Mutating a minibinder against a DUF4440 domain-containing protein

An arginine on a strand near the target's C-terminus marked this site, close to a phenylalanine and a loop of leucines, prolines and charged residues. The target was a DUF4440 domain-containing protein from Actinomycetes, and the binder was a helical design of 87 residues. Nothing was measured at the bench; all structures and binding effects were computed.

Target sequence: MTTAHPGPASMNGIRMPDTVDQAEAAWLVAITAGDEEQRRLMLPDCVIVHAPVGNVHDRERFLSYNASMGPTLEAETSEVTCRERGGRAIVTCYQKMRIRRLPDLPPFLVQAVATRVWFSTDEGWRLGHMQLSRRQPPV

Starting binder: SLLERLKAELRKLIKFDPLSVPPLVASYLEAAAKKGRSKKRADDVRELAEFLKEEISPSQAERVVRYLESELPDNYYAKVFIKAIRS

The two are predicted to dock like this:
């Protein structure tokens, strides 16, 4: 016997986003949840521009790099702007993450300006491009 | 030791993500302060400061100092670090 509604629960409890606002919220959850949750929100050909490391990553290299940084315990955004047109959305925001780089130390703060490009697909909104630029807090 | 692991991570960050250097140093000094004052911890903090002095430019070192003054103004080990890196 098969289930009648495999959709919402079939993604390990993460629902595929129907709006860009939902996609952004899902991305913040996925950052702290881990690689598989992030992968589900990313297009297979997603491109990540990693300004701090000076590299262009494909999806799998981005996830591998993040895993090497240690777990992200908190993630939040502020001053979010979104321009949506023709099944594409460009989001810019300030982003804060707290990462535990060494297990013996408290997590430390990583701050960036993020640009994310979301694509509307049959599976909901998925990330197709992101650039992260590091920042210091305003004085 | 934690200090040697920290130095190894800082070498990576200095090269690939230098803006994470001040927060990681701050994380170490916070952990040290929670353990209380000791000569060994103060000596380790001075050693860290000397390591960074050799690895980063004076302007990068001043960025670390400004971060510590802003984020850890009352931390004993931050004061030890600042004195050492400016010496």
């Amino acid at each position: 016997m098969t289930t009648a509604h495999p959709g919402p629960a079939s993604m390990n409890g993460i629902r595929m986003p129907d709006t860009v606002d939902q996609a952004e919220a899902a991305w913040l959850v996925a950052i702290t949840a881990g690689d598989e949750e992030q992968r589900r929100l990313m297009l297979p050909d997603c491109v990540i521009v990693h300004a701090p490391v000076g590299n262009v990553h494909d999806r799998e290299r981005f996830l591998s790099y993040n895993a090497s940084m240690g777990p992200t315990l908190e993630a939040e955004t502020s001053e979010v702007t979104c321009r949506e047109r023709g099944g594409r959305a460009i989001v810019t925001c300030y982003q804060k993450m707290r990462i535990r780089r060494l297990p013996d130390l408290p997590p430390f703060l990583v701050q960036a300006v993020a640009t994310r490009v979301w694509f509307s697909t049959d599976e909901g909104w998925r990330l197709g491009h992101m650039q992260l630029s590091r920042r210091q807090p305003p004085v | 030791s934690l200090l040697e692991r920290l130095k190894a991570e800082l070498r990576k960050l200095i090269k690939f993500d230098p803006l994470s250097v001040p927060p990681l140093v701050a994380s170490y000094l916070e952990a040290a302060a929670k353990k209380g004052r000791s000569k060994k911890r103060a000596d380790d903090v001075r050693e860290l400061a000397e390591f960074l002095k050799e690895e980063i430019s004076p302007s990068q070192a001043e960025r670390v100092v400004r971060y510590l003054e802003s984020e850890l103004p009352d931390n004993y080990y931050a004061k030890v670090f600042i004195k050492a890196i400016r010496s």

The first mutant combined R5W and L19H. Binder R5 had formed a salt bridge with target D104, while L19 lay against target R134 and Q136, with a backbone hydrogen bond to R134. Predicted affinity was far below that of the starting design, which remained the running best. No reliable pose emerged, so the lost charge and altered packing were only possible causes.

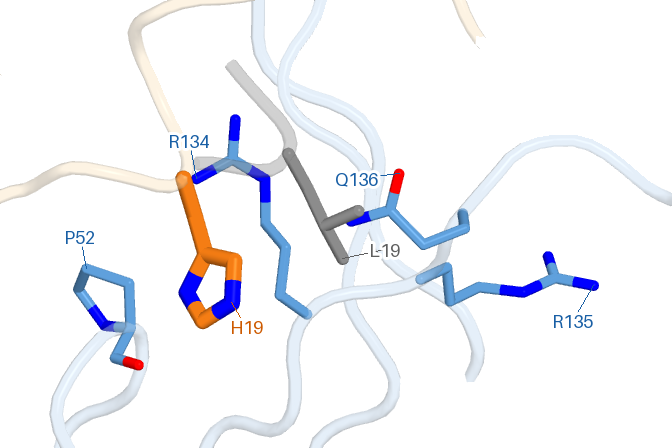
L19H near target P52, R134 and Q136, with the old side chain gray, the new one orange and target residues blue. The close-ups each come from a single predicted structure, whose polar contacts are dashed; the discussion ignores those that don't recur across predictions.

The next mutant carried L2F and K12R. L2 had touched target D104 and L105, and K12 had sat near the like charge of target R101. The model indicated impaired binding. F2 additionally reached target L102 and R12 hydrogen-bonded to target S68, but binder E9 lost its packing against R101. These mixed changes did not clearly explain the decline.

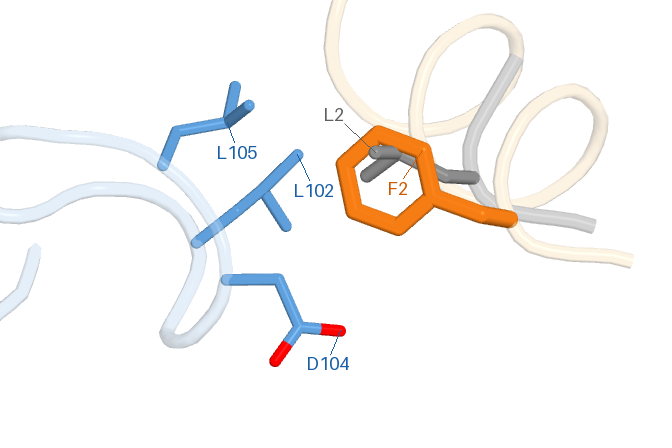
L2F beside target L102, D104 and L105.

L13Q, L19N and L24V replaced leucines that had, respectively, grazed target R101, rested on R134 and Q136, and met F108. This mutant was predicted to engage the target far less strongly than the running best. It could not be placed with confidence, perhaps because too much hydrophobic surface had gone.

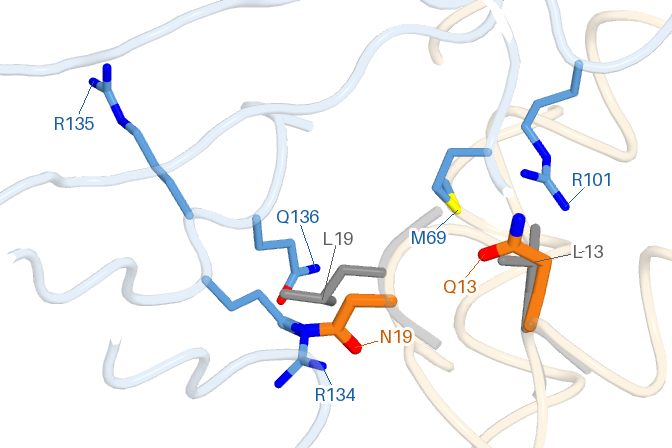
L19N and L13Q with target M69, R101, R134 and Q136.

R5K and L6M altered the salt bridge to target D104 and a contact with target L102. Computed affinity was roughly maintained, and the running best stood. K5 and M6 both lay against L102, while the bridge and binder L2's contact with D104 disappeared. The bridge seemed dispensable in this setting.

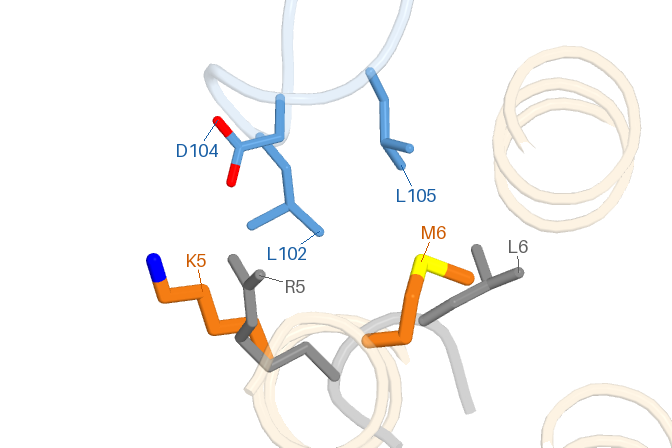
R5K and L6M beside target L102, D104 and L105.

L2Q came with S20R. L2 had leaned on target D104 and L105; S20 had touched target F108 and hydrogen-bonded to R134. In silico, this looked like a large downgrade. There was no dependable pose, though an arginine so near target R134 would plausibly be repelled.

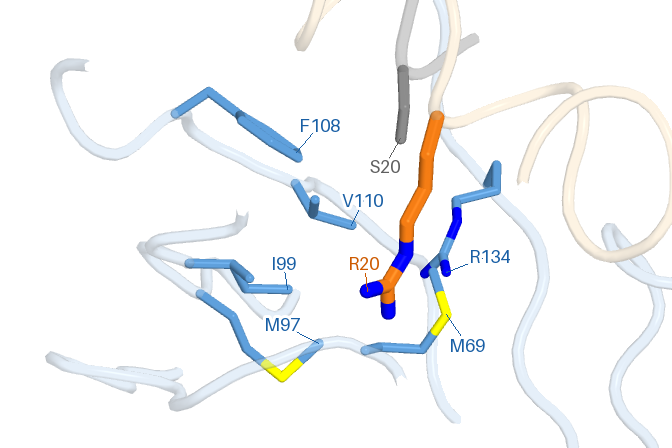
S20R among target M69, F108, V110 and R134.

D17E and P23Q followed. D17, in a binder loop, had touched target P52 and paired with R134, and P23 had rested on target F108. The mutant showed better predicted binding and became the running best. E17 kept the salt bridge, reached target Y65 and M69, and hydrogen-bonded to Y65. Q23 kept F108, touched target P137, and hydrogen-bonded to R134 and the target's L109 backbone. Binder E9 lost its packing on target R101. Longer polar side chains probably reached more partners, but neither mutation was tested alone.

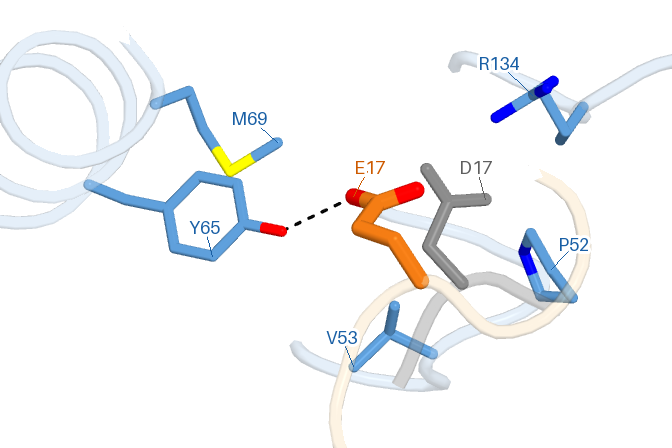
D17E with target P52, Y65, M69 and R134.

K12E, Q23L and Y67I were made on that background. K12 had been near target R101, Q23 had bonded to target L109 and R134, and binder Y67 had touched target P137. Modelled affinity appeared lower than the running best's. E12 only brushed R101, I67 made no lasting contact, and L23 lay against target F108 and V110. Leucine's side chain cannot make glutamine's hydrogen bonds, which may have contributed.

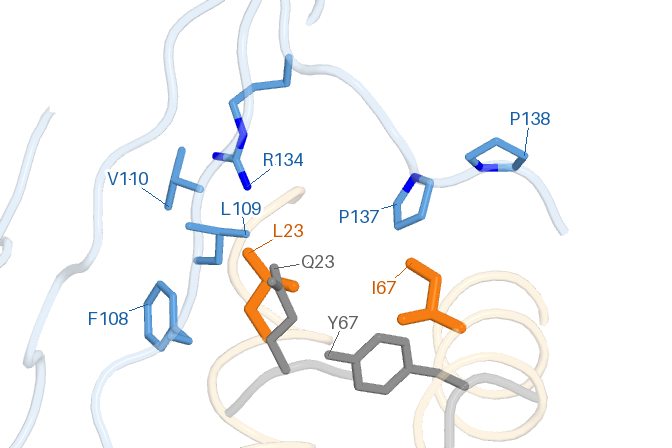
Q23L and Y67I with target F108, L109, R134 and P137.

E17R and Y67R changed the binder glutamate that met target Y65, M69 and R134, and the tyrosine against target P137. The model returned severely impaired binding. No trustworthy pose was found; turning the attraction to R134 into repulsion was a likely factor.

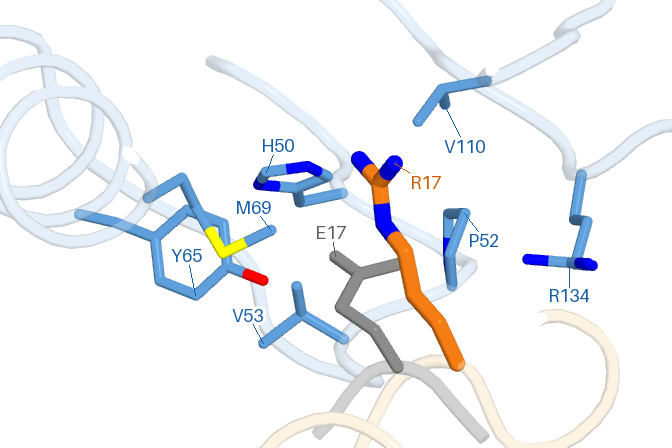
E17R near target P52, Y65, M69 and R134.

L19S was paired with S27A. L19 had covered target R134 and Q136, and S27 had touched target P106 and hydrogen-bonded to its backbone. The mutant was computed to engage the target much less strongly. S19 hydrogen-bonded to R134 but left Q136, A27 touched target L105 and P106 without the hydrogen bond, and binder E17 lost target M69. Serine may have been too small to replace the leucine's packing.

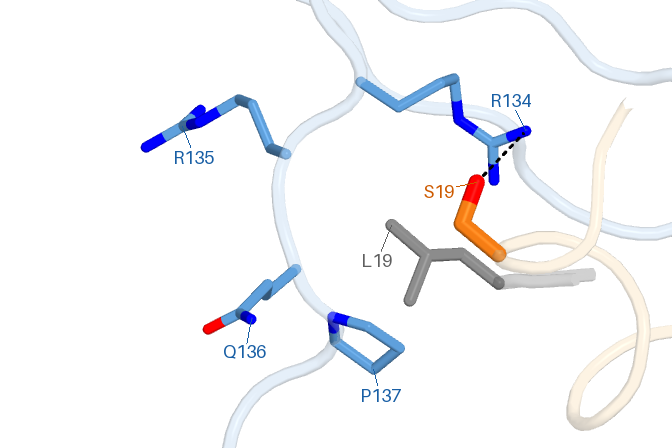
L19S beside target R134, R135, Q136 and P137.

Another mutant combined S1G, S27A and Y67H. S1 had no stable target contact, S27 had bonded to target P106, and binder Y67 had met target P137. Predicted affinity held about level, and the mutations were not kept. G1 stayed free, A27 still touched P106, and H67 grazed target P137 and P138. The S27 hydrogen bond thus seemed optional, pointing to L19S as the previous mutant's main problem.

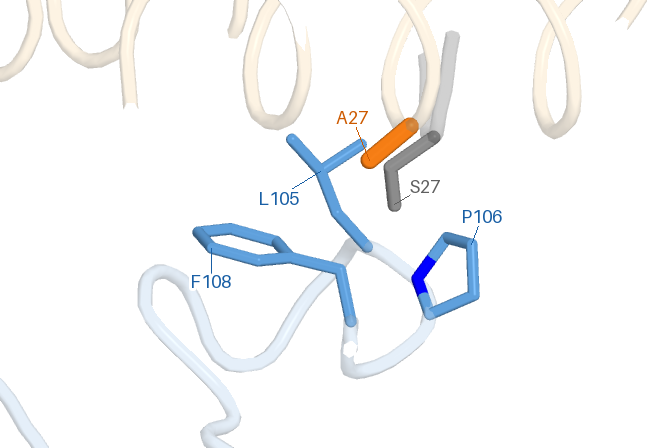
S27A beside target L105, P106 and F108.

L13V, F16N and L24V came next. Both leucines had contacted target R101, L24 also met F108, and F16 had skimmed target V53 and Y65. The calculation suggested a steep downgrade. Without a credible pose the cause stayed uncertain, although valine is shorter than leucine and less suited to helices.

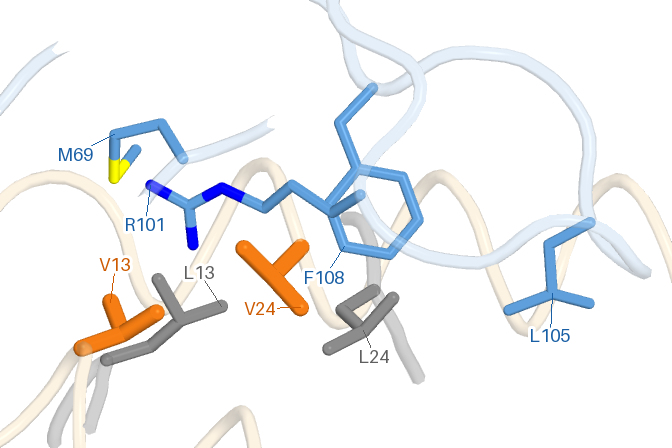
L24V and L13V with target M69, R101, L105 and F108.

L19S and S20D changed neighbours that had both contacted target R134, with L19 also on Q136 and S20 on F108. The mutant showed far poorer modelled binding. D20 formed a salt bridge with R134, but S19 merely grazed target P52, and binder L2, E17 and S27 each lost an interaction. Removing L19 was again the likely cost.

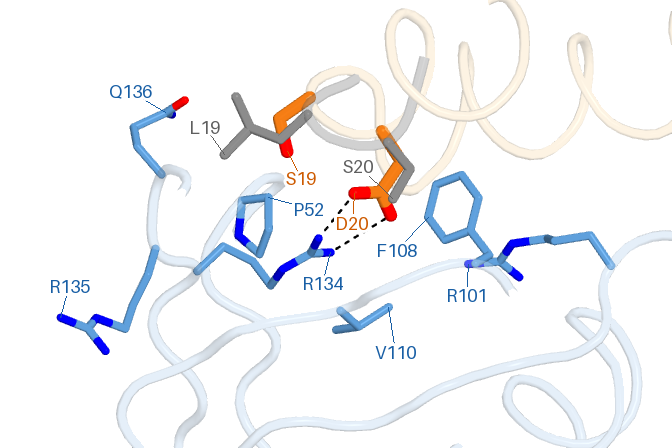
S20D and L19S with target P52, F108, R134 and Q136.

E9M, F16E and S20D were tried together. E9 had paired with target R101 and touched L102, F16 had lightly met target V53 and Y65, and S20 had contacted target F108 and R134. Predicted affinity was far higher, and this became the running best. M9 lay against target M69, R101 and L102, while E16 hydrogen-bonded to target H50 and touched Y65. D20, now with L19 intact, bridged R101 and R134. An acid between these arginines plausibly helped, though the credit could not be divided among the mutations.

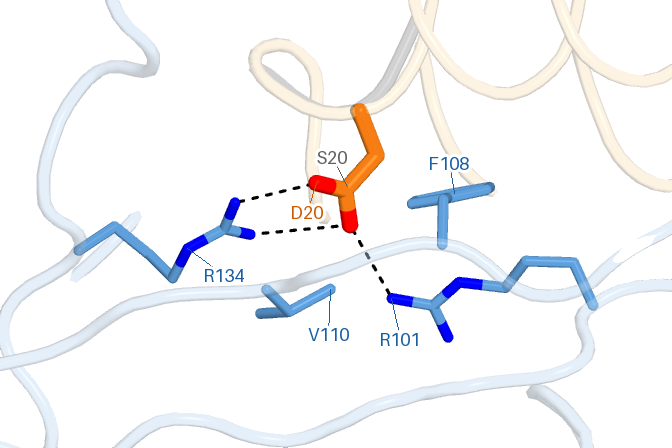
S20D among target R101, F108, V110 and R134.

From there, E16K, E17R and R66A were introduced. E16 had bonded to target H50 and E17 to target Y65 and R134; binder R66 had no regular target contact. The model reported greatly impaired binding. K16 retained only Y65, and R17 sat near the positive charge of target R101. The charge reversals probably outweighed the hydrogen bonds that binder L19 and Q23 regained with R134.

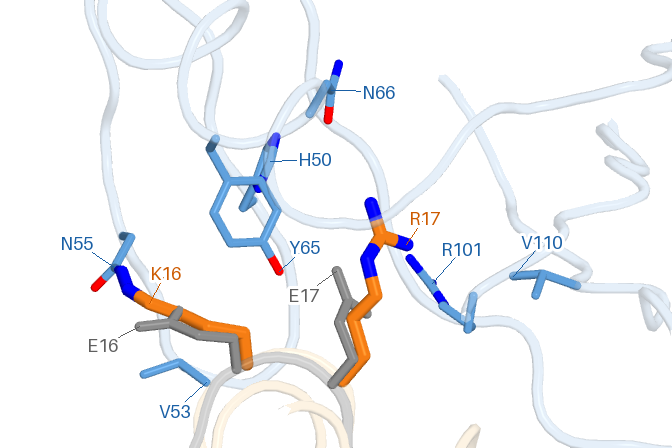
E17R and E16K with target H50, V53, Y65 and R101.

R5H, M9D and S27L replaced the binder's partner for target D104, its methionine against target M69, R101 and L102, and its serine at target P106. The mutant was expected to engage the target less strongly than the running best. H5 scarcely reached L102, D9 traded packing for a salt bridge with R101, and L27 touched P106 and target F108. Binder E16 also lost its bonds to target H50, which may have added to the cost of the lost packing.

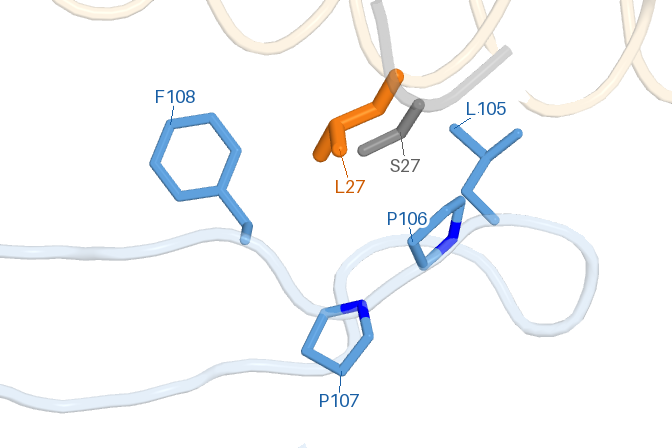
S27L beside target L105, P106, P107 and F108.

D20K was combined with A31Q. D20 had bridged target R101 and R134, and A31 had just reached target L105 and P106. Computed affinity decreased sharply. Q31 rested on L105, K20 sat against the like-charged R134, and binder L2, M9 and L13 each lost some packing. Repulsion at position 20 was the likeliest explanation, consistent with the S20R mutant.

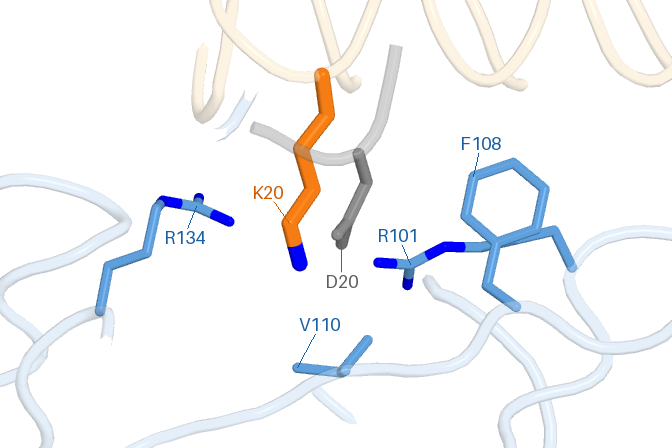
D20K among target R101, F108, V110 and R134.

The overall best carried E9M, F16E, D17E, S20D and P23Q. It was predicted to bind far better than the start, with a confidently modelled interface.

Final binder: SLLERLKAMLRKLIKEEPLDVPQLVASYLEAAAKKGRSKKRADDVRELAEFLKEEISPSQAERVVRYLESELPDNYYAKVFIKAIRS

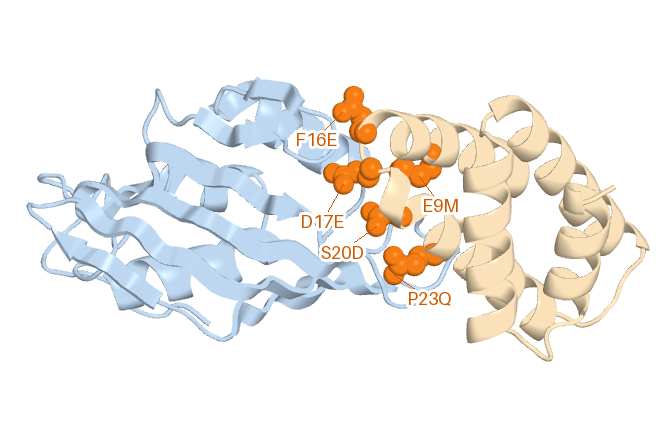
The final complex, with the target pale blue, the binder pale orange and side chains that differ from the start as orange spheres.

The predictions favored acidic side chains at binder positions 16, 17 and 20, facing target H50, Y65, R101 and R134. Around these, they favored leucine at 19 against target R134 and Q136, leucines at 13 and 24 along R101 and F108, methionine at 9 by M69 and L102, and glutamine at 23 reaching the L109 backbone. Binder positions 5, 6, 27 and 67 tolerated mild changes. Because mutations came in groups, these preferences remained inferences. The clearest things to avoid were positive charge at 17 or 20 and polar replacements for L19, since every mutant carrying one was predicted to bind far worse.